# Mutating a minibinder against an AraC/XylS-type helix-turn-helix protein

The target is an HTH araC/xylS-type domain-containing protein, and the sequence used here may be a single domain of it. The binder is a helical minibinder of 93 residues.

Target sequence: MKEKRVSALNAEIAEKRRLMRAAYGKACISPTELAAEVGYSPHARFGDMWAQRNGIPPVQLGPRKRVYEIDLVAKAIVQARGMC

Starting binder sequence: SSADEARYLRRALRRIVRVIRRFLRRMGDDSEESRRARRILRRIIRRIERFLRDGDDADIVDFFLEVLDWLIALARRFPEARPLLEAIHRALR

Predicted starting complex, target first:
Amino acid sequence: MKEKRVSALNAEIAEKRRLMRAAYGKACISPTELAAEVGYSPHARFGDMWAQRNGIPPVQLGPRKRVYEIDLVAKAIVQARGMC
Amino acid sequence: SSADEARYLRRALRRIVRVIRRFLRRMGDDSEESRRARRILRRIIRRIERFLRDGDDADIVDFFLEVLDWLIALARRFPEARPLLEAIHRALR
């Protein structure tokens, strides 16, 4: 069974979610914050590009205002580590 | 808009190559660590130049992010390369 490997991955995702929620103090982050989180230049374009590549839909708050759920971002970050 | 994004990202890639080349001219080569980092940077340049020559604009977003990911990984592995990542951040503003 793969249960131990899946449990370790889920624990890593939960820990990343916890750390990001604590660091930002909110459930969603801006595209600029997303770019910085993954090590890019802190520009909204790069955050949006990363989210699109990883299949994370934005939460539209207005015509030019969008945010990304930390729980989805954290999961994608951890999953990308496993692909390297 | 899609064509505008591709043009912007191609310009950004050319700028990244210029910054990497400038950094390589200043980088020492008197340690195995430095020589390995230089080899990786030259490989990154060759991959960027190949994409600029033969790459499909449909792939530009994925390729551009791969380049950023390679540079971040390099800077984590080789501390001597961390100033390069900062220079690239400034160049991409």

The site on the target runs from Val38 through a loop carrying Gly39, Tyr40, Ser41 and His43, into a helix that presents Arg45, Phe46, Met49, Trp50 and Arg53. In the starting design, binder helix 1 meets the target helix, helix 4 meets the loop and Phe46, and helix 3 spans both parts.

All structures and changes in binding described here come from computation, not measurement. Each trial mutates the parent sequence, meaning the best design up to that point.

## Helix 3 and its neighbors around target Tyr40

Trial 1 is E5Q/I72V. Binder Glu5, in helix 1, only grazes target Arg45 and Met49, while Ile72, in helix 3, rests on target Gly39 and Tyr40. Introduced into this binder, the pair is a predicted improvement for binding, and both mutations enter the parent sequence.

Gln5 stays marginal, and Val72 keeps only the Gly39 contact. Elsewhere, binder Asp69 now packs against target Tyr40, Tyr8 reaches target Phe46, and His89 hydrogen-bonds to the target Gly39 backbone, although Phe64 leaves target Met49. The smaller valine may let its neighbors settle against the loop, but neither mutation is tested alone.

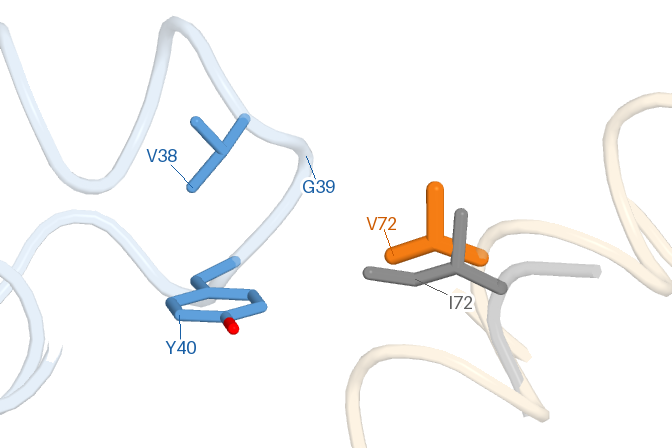
I72V beside target Val38, Gly39 and Tyr40, with the old side chain in gray, the new one in orange and target residues in blue. Only one of the repeated predictions is pictured each time, with dashes for its possible hydrogen bonds; the text follows the consensus of the predictions, so the two can differ.

Trial 2 is D62F/D69E, both in helix 3. Binder Asp62 scarcely reaches target Arg53, whereas Asp69 forms a salt bridge with it and both packs against and hydrogen-bonds to target Tyr40. With D62F/D69E, the predicted affinity falls sharply. No reliable bound arrangement emerges, so new contacts cannot be read. Glutamate keeps the charge but may be too long to serve both partners, and the phenylalanine could also be responsible.

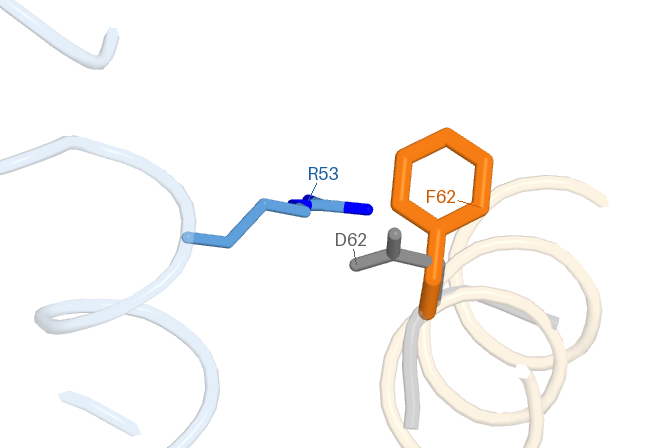
D62F near target Arg53, with the variant laid onto the parent's pose.

Trial 3 is D69E/L92F. Binder Asp69 again starts out linking target Tyr40 and Arg53, and Leu92, in helix 4, lies against target Phe46 and makes a backbone hydrogen bond to His43. The computed binding outlook is strongly negative, and the binder's placement is uncertain. D69E is common to this trial and the last, which casts suspicion on it, but each time it comes with a bulky new ring.

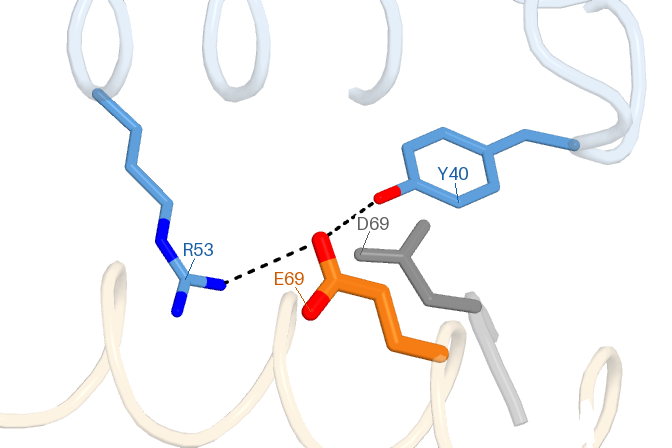
D69E with target Tyr40 and Arg53.

Trial 4 is V61S/L68M. On binder helix 3, Val61 contacts target Met49, and Leu68 contacts target Tyr40 and Phe46. The call for this pair is that predicted binding is up, and both mutations are carried forward.

Ser61 only brushes Met49, and Met68 packs against Tyr40 alone. The gains appear elsewhere: binder Gln5 hydrogen-bonds to target Arg45, and Phe64 returns to target Met49. A smaller residue at 61 and a flexible, unbranched one at 68 may together let the helices seat more comfortably.

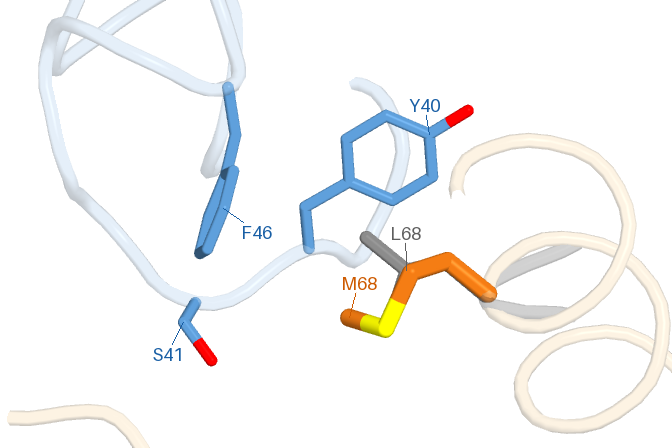
L68M with target Tyr40, Ser41 and Phe46.

Trial 5 is L65S/M68N. Binder Leu65 sits among target Tyr40, Met49 and Arg53, and Met68 leans on the same tyrosine. The variant is predicted to be strongly affinity-lowering. It has no dependable docked position, plausibly because two short polar side chains cannot replace the nonpolar surface at the center of the interface.

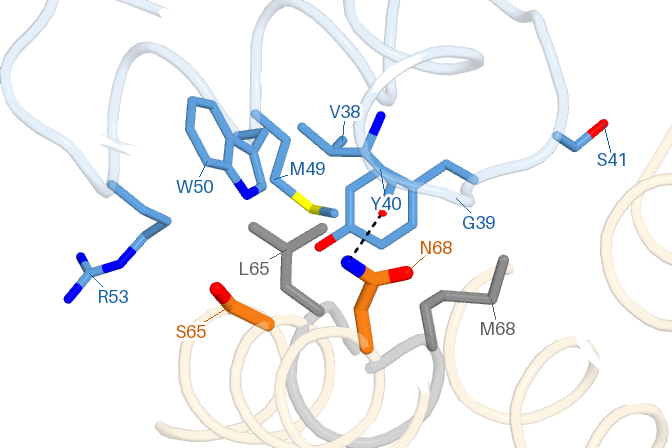
L65S/M68N with target Val38, Gly39, Tyr40, Ser41, Met49, Trp50 and Arg53.

Trial 6 is Q5E/M68Q. In the parent sequence, Gln5 hydrogen-bonds to target Arg45 and Met68 packs against target Tyr40. In this binder, the two mutations are a setback for modelled binding.

Glu5 forms a salt bridge with Arg45, and Gln68 keeps the Tyr40 contact while adding a hydrogen bond to the target Ser41 backbone. Binder Leu92 also gains Ser41, but Tyr8 loses target Phe46. The new polar contacts may not repay the cost of stripping water from these groups.

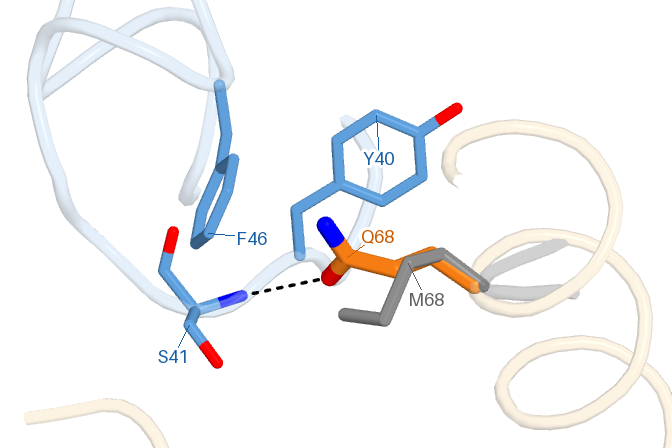
M68Q with target Tyr40, Ser41 and Phe46.

## Helix 4 and the target loop

Trial 7 is L9F/H89Y. Binder Leu9 touches target Met49, while His89 lies against target Tyr40 and Ser41 and hydrogen-bonds to the Gly39 backbone. With these mutations, the expected affinity drops steeply, and the complex cannot be modelled with confidence. Tyrosine probably cannot reproduce the hydrogen-bond geometry of the smaller histidine ring, though crowding by Phe9 is also possible.

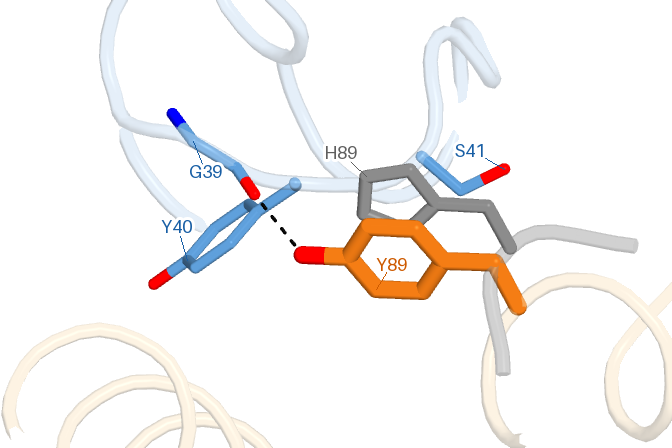
H89Y with target Gly39, Tyr40 and Ser41.

Trial 8 is M68Y/H89F. Binder Met68 and His89 both touch target Tyr40, and the histidine also engages Gly39 and Ser41. The predicted outlook for binding is very unfavorable, with no trustworthy pose to inspect. Phenylalanine has no side-chain donor for the loop backbone, and two larger rings may crowd Tyr40. Their effects cannot be separated here.

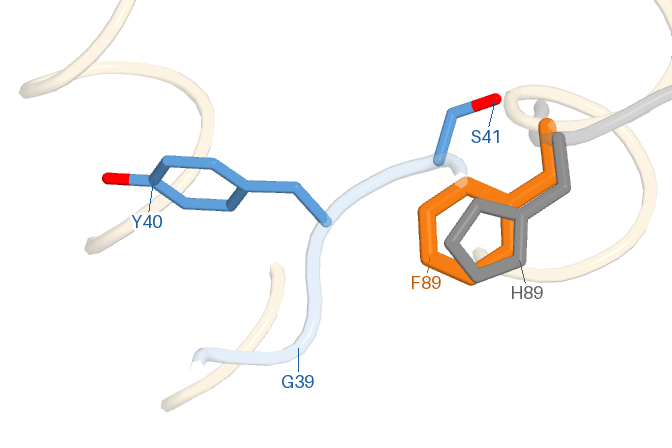
H89F with target Gly39, Tyr40 and Ser41.

## Around target Arg53 and Arg45

Trial 9 is E66D alone. Binder Glu66, in helix 3, makes only glancing contact with target Arg53. Here the computed call is that binding is up, and E66D joins the parent sequence.

Asp66 forms a salt bridge with Arg53, which binder Asp69 also engages. Since the charge is unchanged, the likely gain is geometric, with the shorter side chain holding its carboxylate where the arginine can use it.

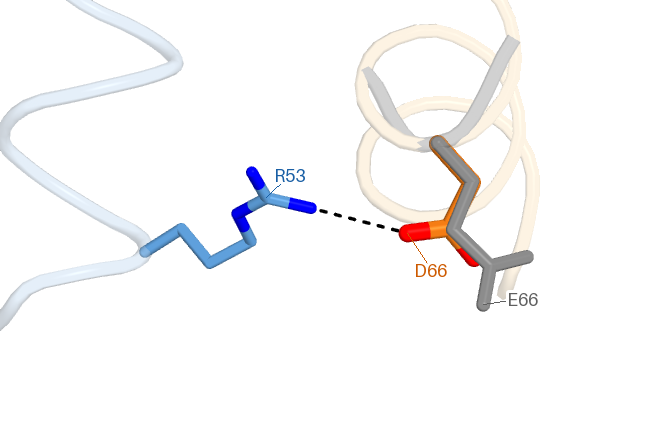
E66D with target Arg53.

Trial 10 is Y8M. Binder Tyr8, in helix 1, lies against target Arg45 and Phe46. The prediction marks this variant as affinity-lowering. Met8 retains Arg45 but not Phe46, and binder Gln5 loses its hydrogen bond to Arg45. The broad ring seems to span both target residues, and may steady the arginine for Gln5.

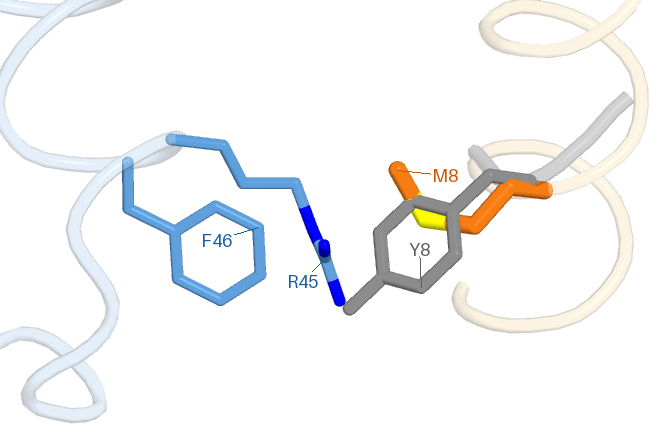
Y8M with target Arg45 and Phe46.

Trial 11 is D69S. Binder Asp69 pairs with target Arg53, and meets target Tyr40 through both packing and a hydrogen bond. Introduced on its own, serine is a predicted setback for binding.

Ser69 keeps the hydrogen bond but gives up the packing and the salt bridge, while binder Val72 picks up contact with Tyr40. The hydrogen bond alone appears insufficient, even with Asp66 available to pair with Arg53.

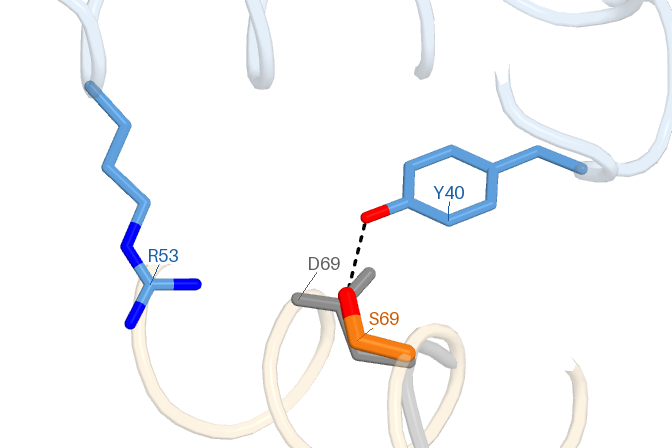
D69S with target Tyr40 and Arg53.

## The rim of the interface

Trial 12 is D62P/V72S. Binder Asp62 is at the fringe of target Arg53, and Val72 rests on target Gly39. With D62P/V72S, the modelled affinity falls a long way.

Pro62 remains at the fringe, and Ser72 hardly meets Gly39. These modest contact changes do not readily explain so large a drop. Proline lacks a backbone amide hydrogen and may disturb helix 3, adding to the loss of nonpolar contact at 72.

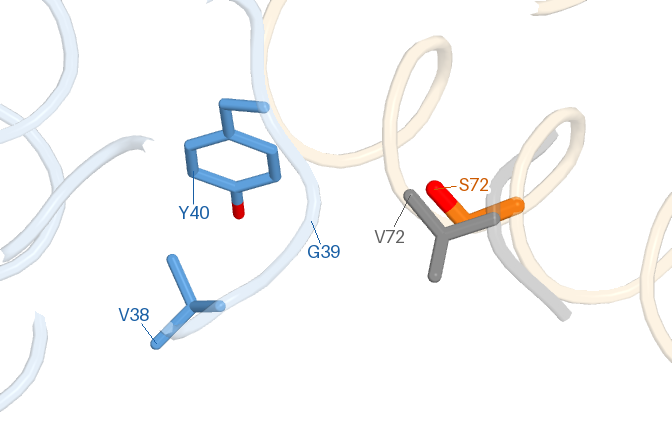
V72S with target Val38, Gly39 and Tyr40.

Trial 13 is M27L/I88V. Binder Met27 sits in a loop with no consistent target contact, and Ile88, in helix 4, just skims target Ser41. The computed binding outlook is likely neutral, and the parent sequence stays as it is. Leu27 and Val88 are as uninvolved as the residues they replace, which probably explains why these conservative changes are tolerated.

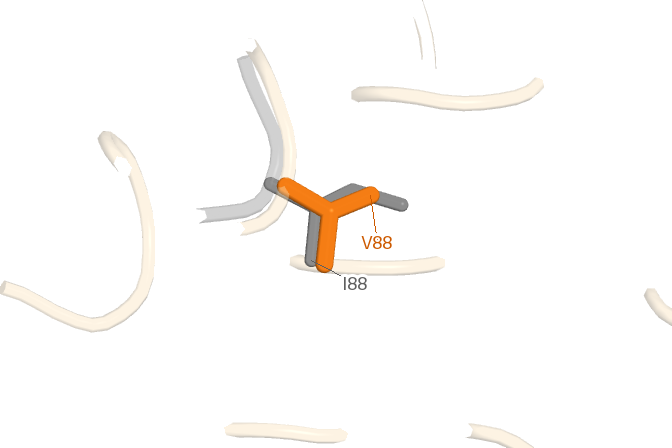
I88V, with no target residue close enough to be drawn.

## The middle of helix 3

Trial 14 is L65D. In the current parent sequence, Leu65 packs against target Tyr40, Met49, Trp50 and Arg53. The call for L65D is that predicted binding is far down, and no convincing complex forms in the model. Although an arginine is nearby, this patch is largely nonpolar, so aspartate probably both removes packing and puts a charge where burial is costly.

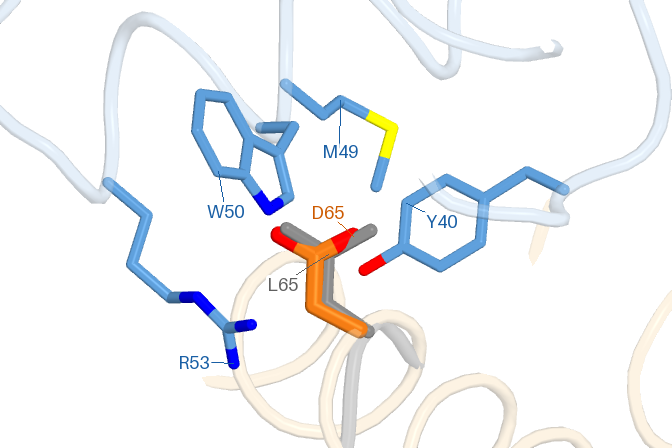
L65D with target Tyr40, Met49, Trp50 and Arg53, the variant laid onto the parent's pose.

Trial 15 is L65Y/M68R. Binder Leu65 occupies that same patch, and Met68 adjoins target Tyr40. The variant is computed to be severely affinity-lowering, and its binding mode is unresolved. Tyrosine may be too large for the leucine's space, while arginine brings a charge to a nonpolar contact. Either could account for the result.

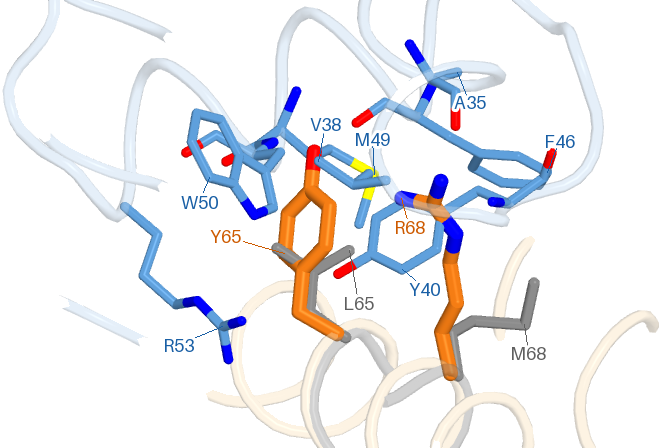
L65Y/M68R laid onto the parent's pose, with target Ala35, Val38, Tyr40, Phe46, Met49, Trp50 and Arg53.

## Along target Gly39 and Ser41

Trial 16 is V72T/H89Q. Binder Val72 contacts target Gly39, and His89 hydrogen-bonds to that residue's backbone while resting on Tyr40 and Ser41. Together, the mutations are a large setback for predicted binding.

Thr72 only grazes Gly39, Gln89 keeps just Ser41, and binder Asp69 stops packing against Tyr40. Glutamine can donate a hydrogen bond but does not make this one, suggesting that the ring's shape matters. The more polar residue at 72 may share the blame.

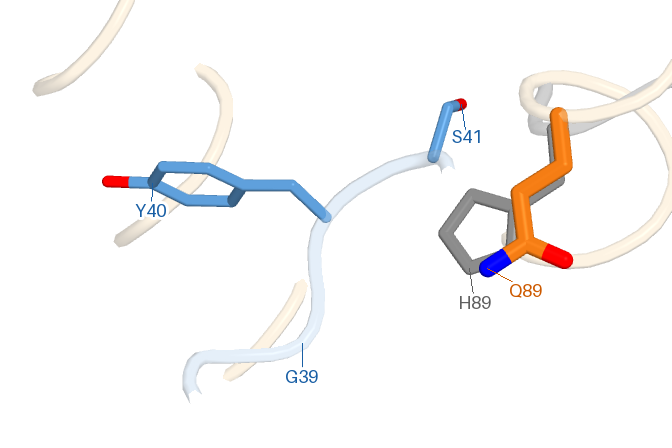
H89Q with target Gly39, Tyr40 and Ser41.

Trial 17 is H89V, changing only the binder histidine that meets target Gly39, Tyr40 and Ser41. With H89V, the expected affinity falls sharply.

Val89 packs against Ser41 and makes a backbone hydrogen bond to it, but the Gly39 bond and Tyr40 contact are gone, and binder Asp69 again loses its packing on Tyr40. This isolates position 89 and suggests that histidine suits the loop by combining a compact flat ring with a hydrogen-bond donor.

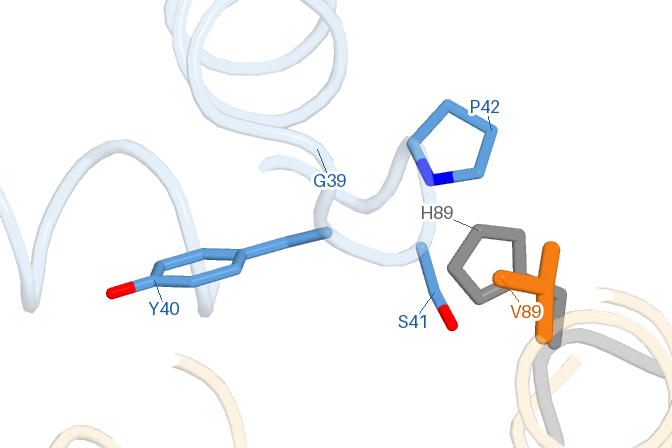
H89V with target Gly39, Tyr40, Ser41 and Pro42.

## The whole interface

The best design is the parent sequence established in trial 9, carrying E5Q/V61S/E66D/L68M/I72V. It is predicted to bind far better than the starting design, and its interface is modelled with confidence.

Final binder sequence: SSADQARYLRRALRRIVRVIRRFLRRMGDDSEESRRARRILRRIIRRIERFLRDGDDADISDFFLDVMDWLVALARRFPEARPLLEAIHRALR

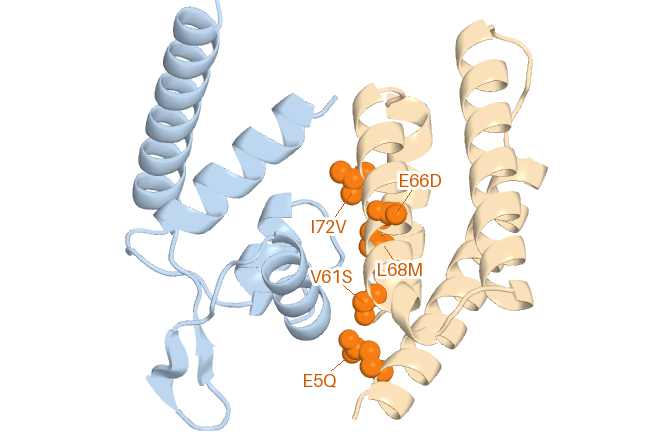
The final complex, with the target in pale blue, the binder in pale orange and side chains that differ from the start as orange spheres.

The predictions favor a nonpolar center on binder helix 3. Leu65 fits against target Tyr40, Met49, Trp50 and Arg53, with Met68 on Tyr40 and Val72 on Gly39, although the methionine and valine are only ever introduced alongside other mutations. Beside this center, short acidic side chains at binder positions 66 and 69 pair with target Arg53, and Asp69 also hydrogen-bonds to Tyr40.

On the flanks, the predictions favor histidine at binder position 89 for the target loop and an aromatic ring at 8 for target Arg45 and Phe46, with Gln5 hydrogen-bonding to that arginine. Binder Leu9, Phe64 and Leu92 complete the packing around target Phe46 and Met49, and Arg93 rests on target His43, but none of these is tested alone.

The clearest things to avoid are an acidic residue at binder position 65, replacing His89, and removing the carboxylate at 69 or the ring at 8. Paired mutations argue more tentatively against polar residues at 68 and 72, glutamate at 69, proline within helix 3, and larger aromatic side chains at positions that already pack against the target.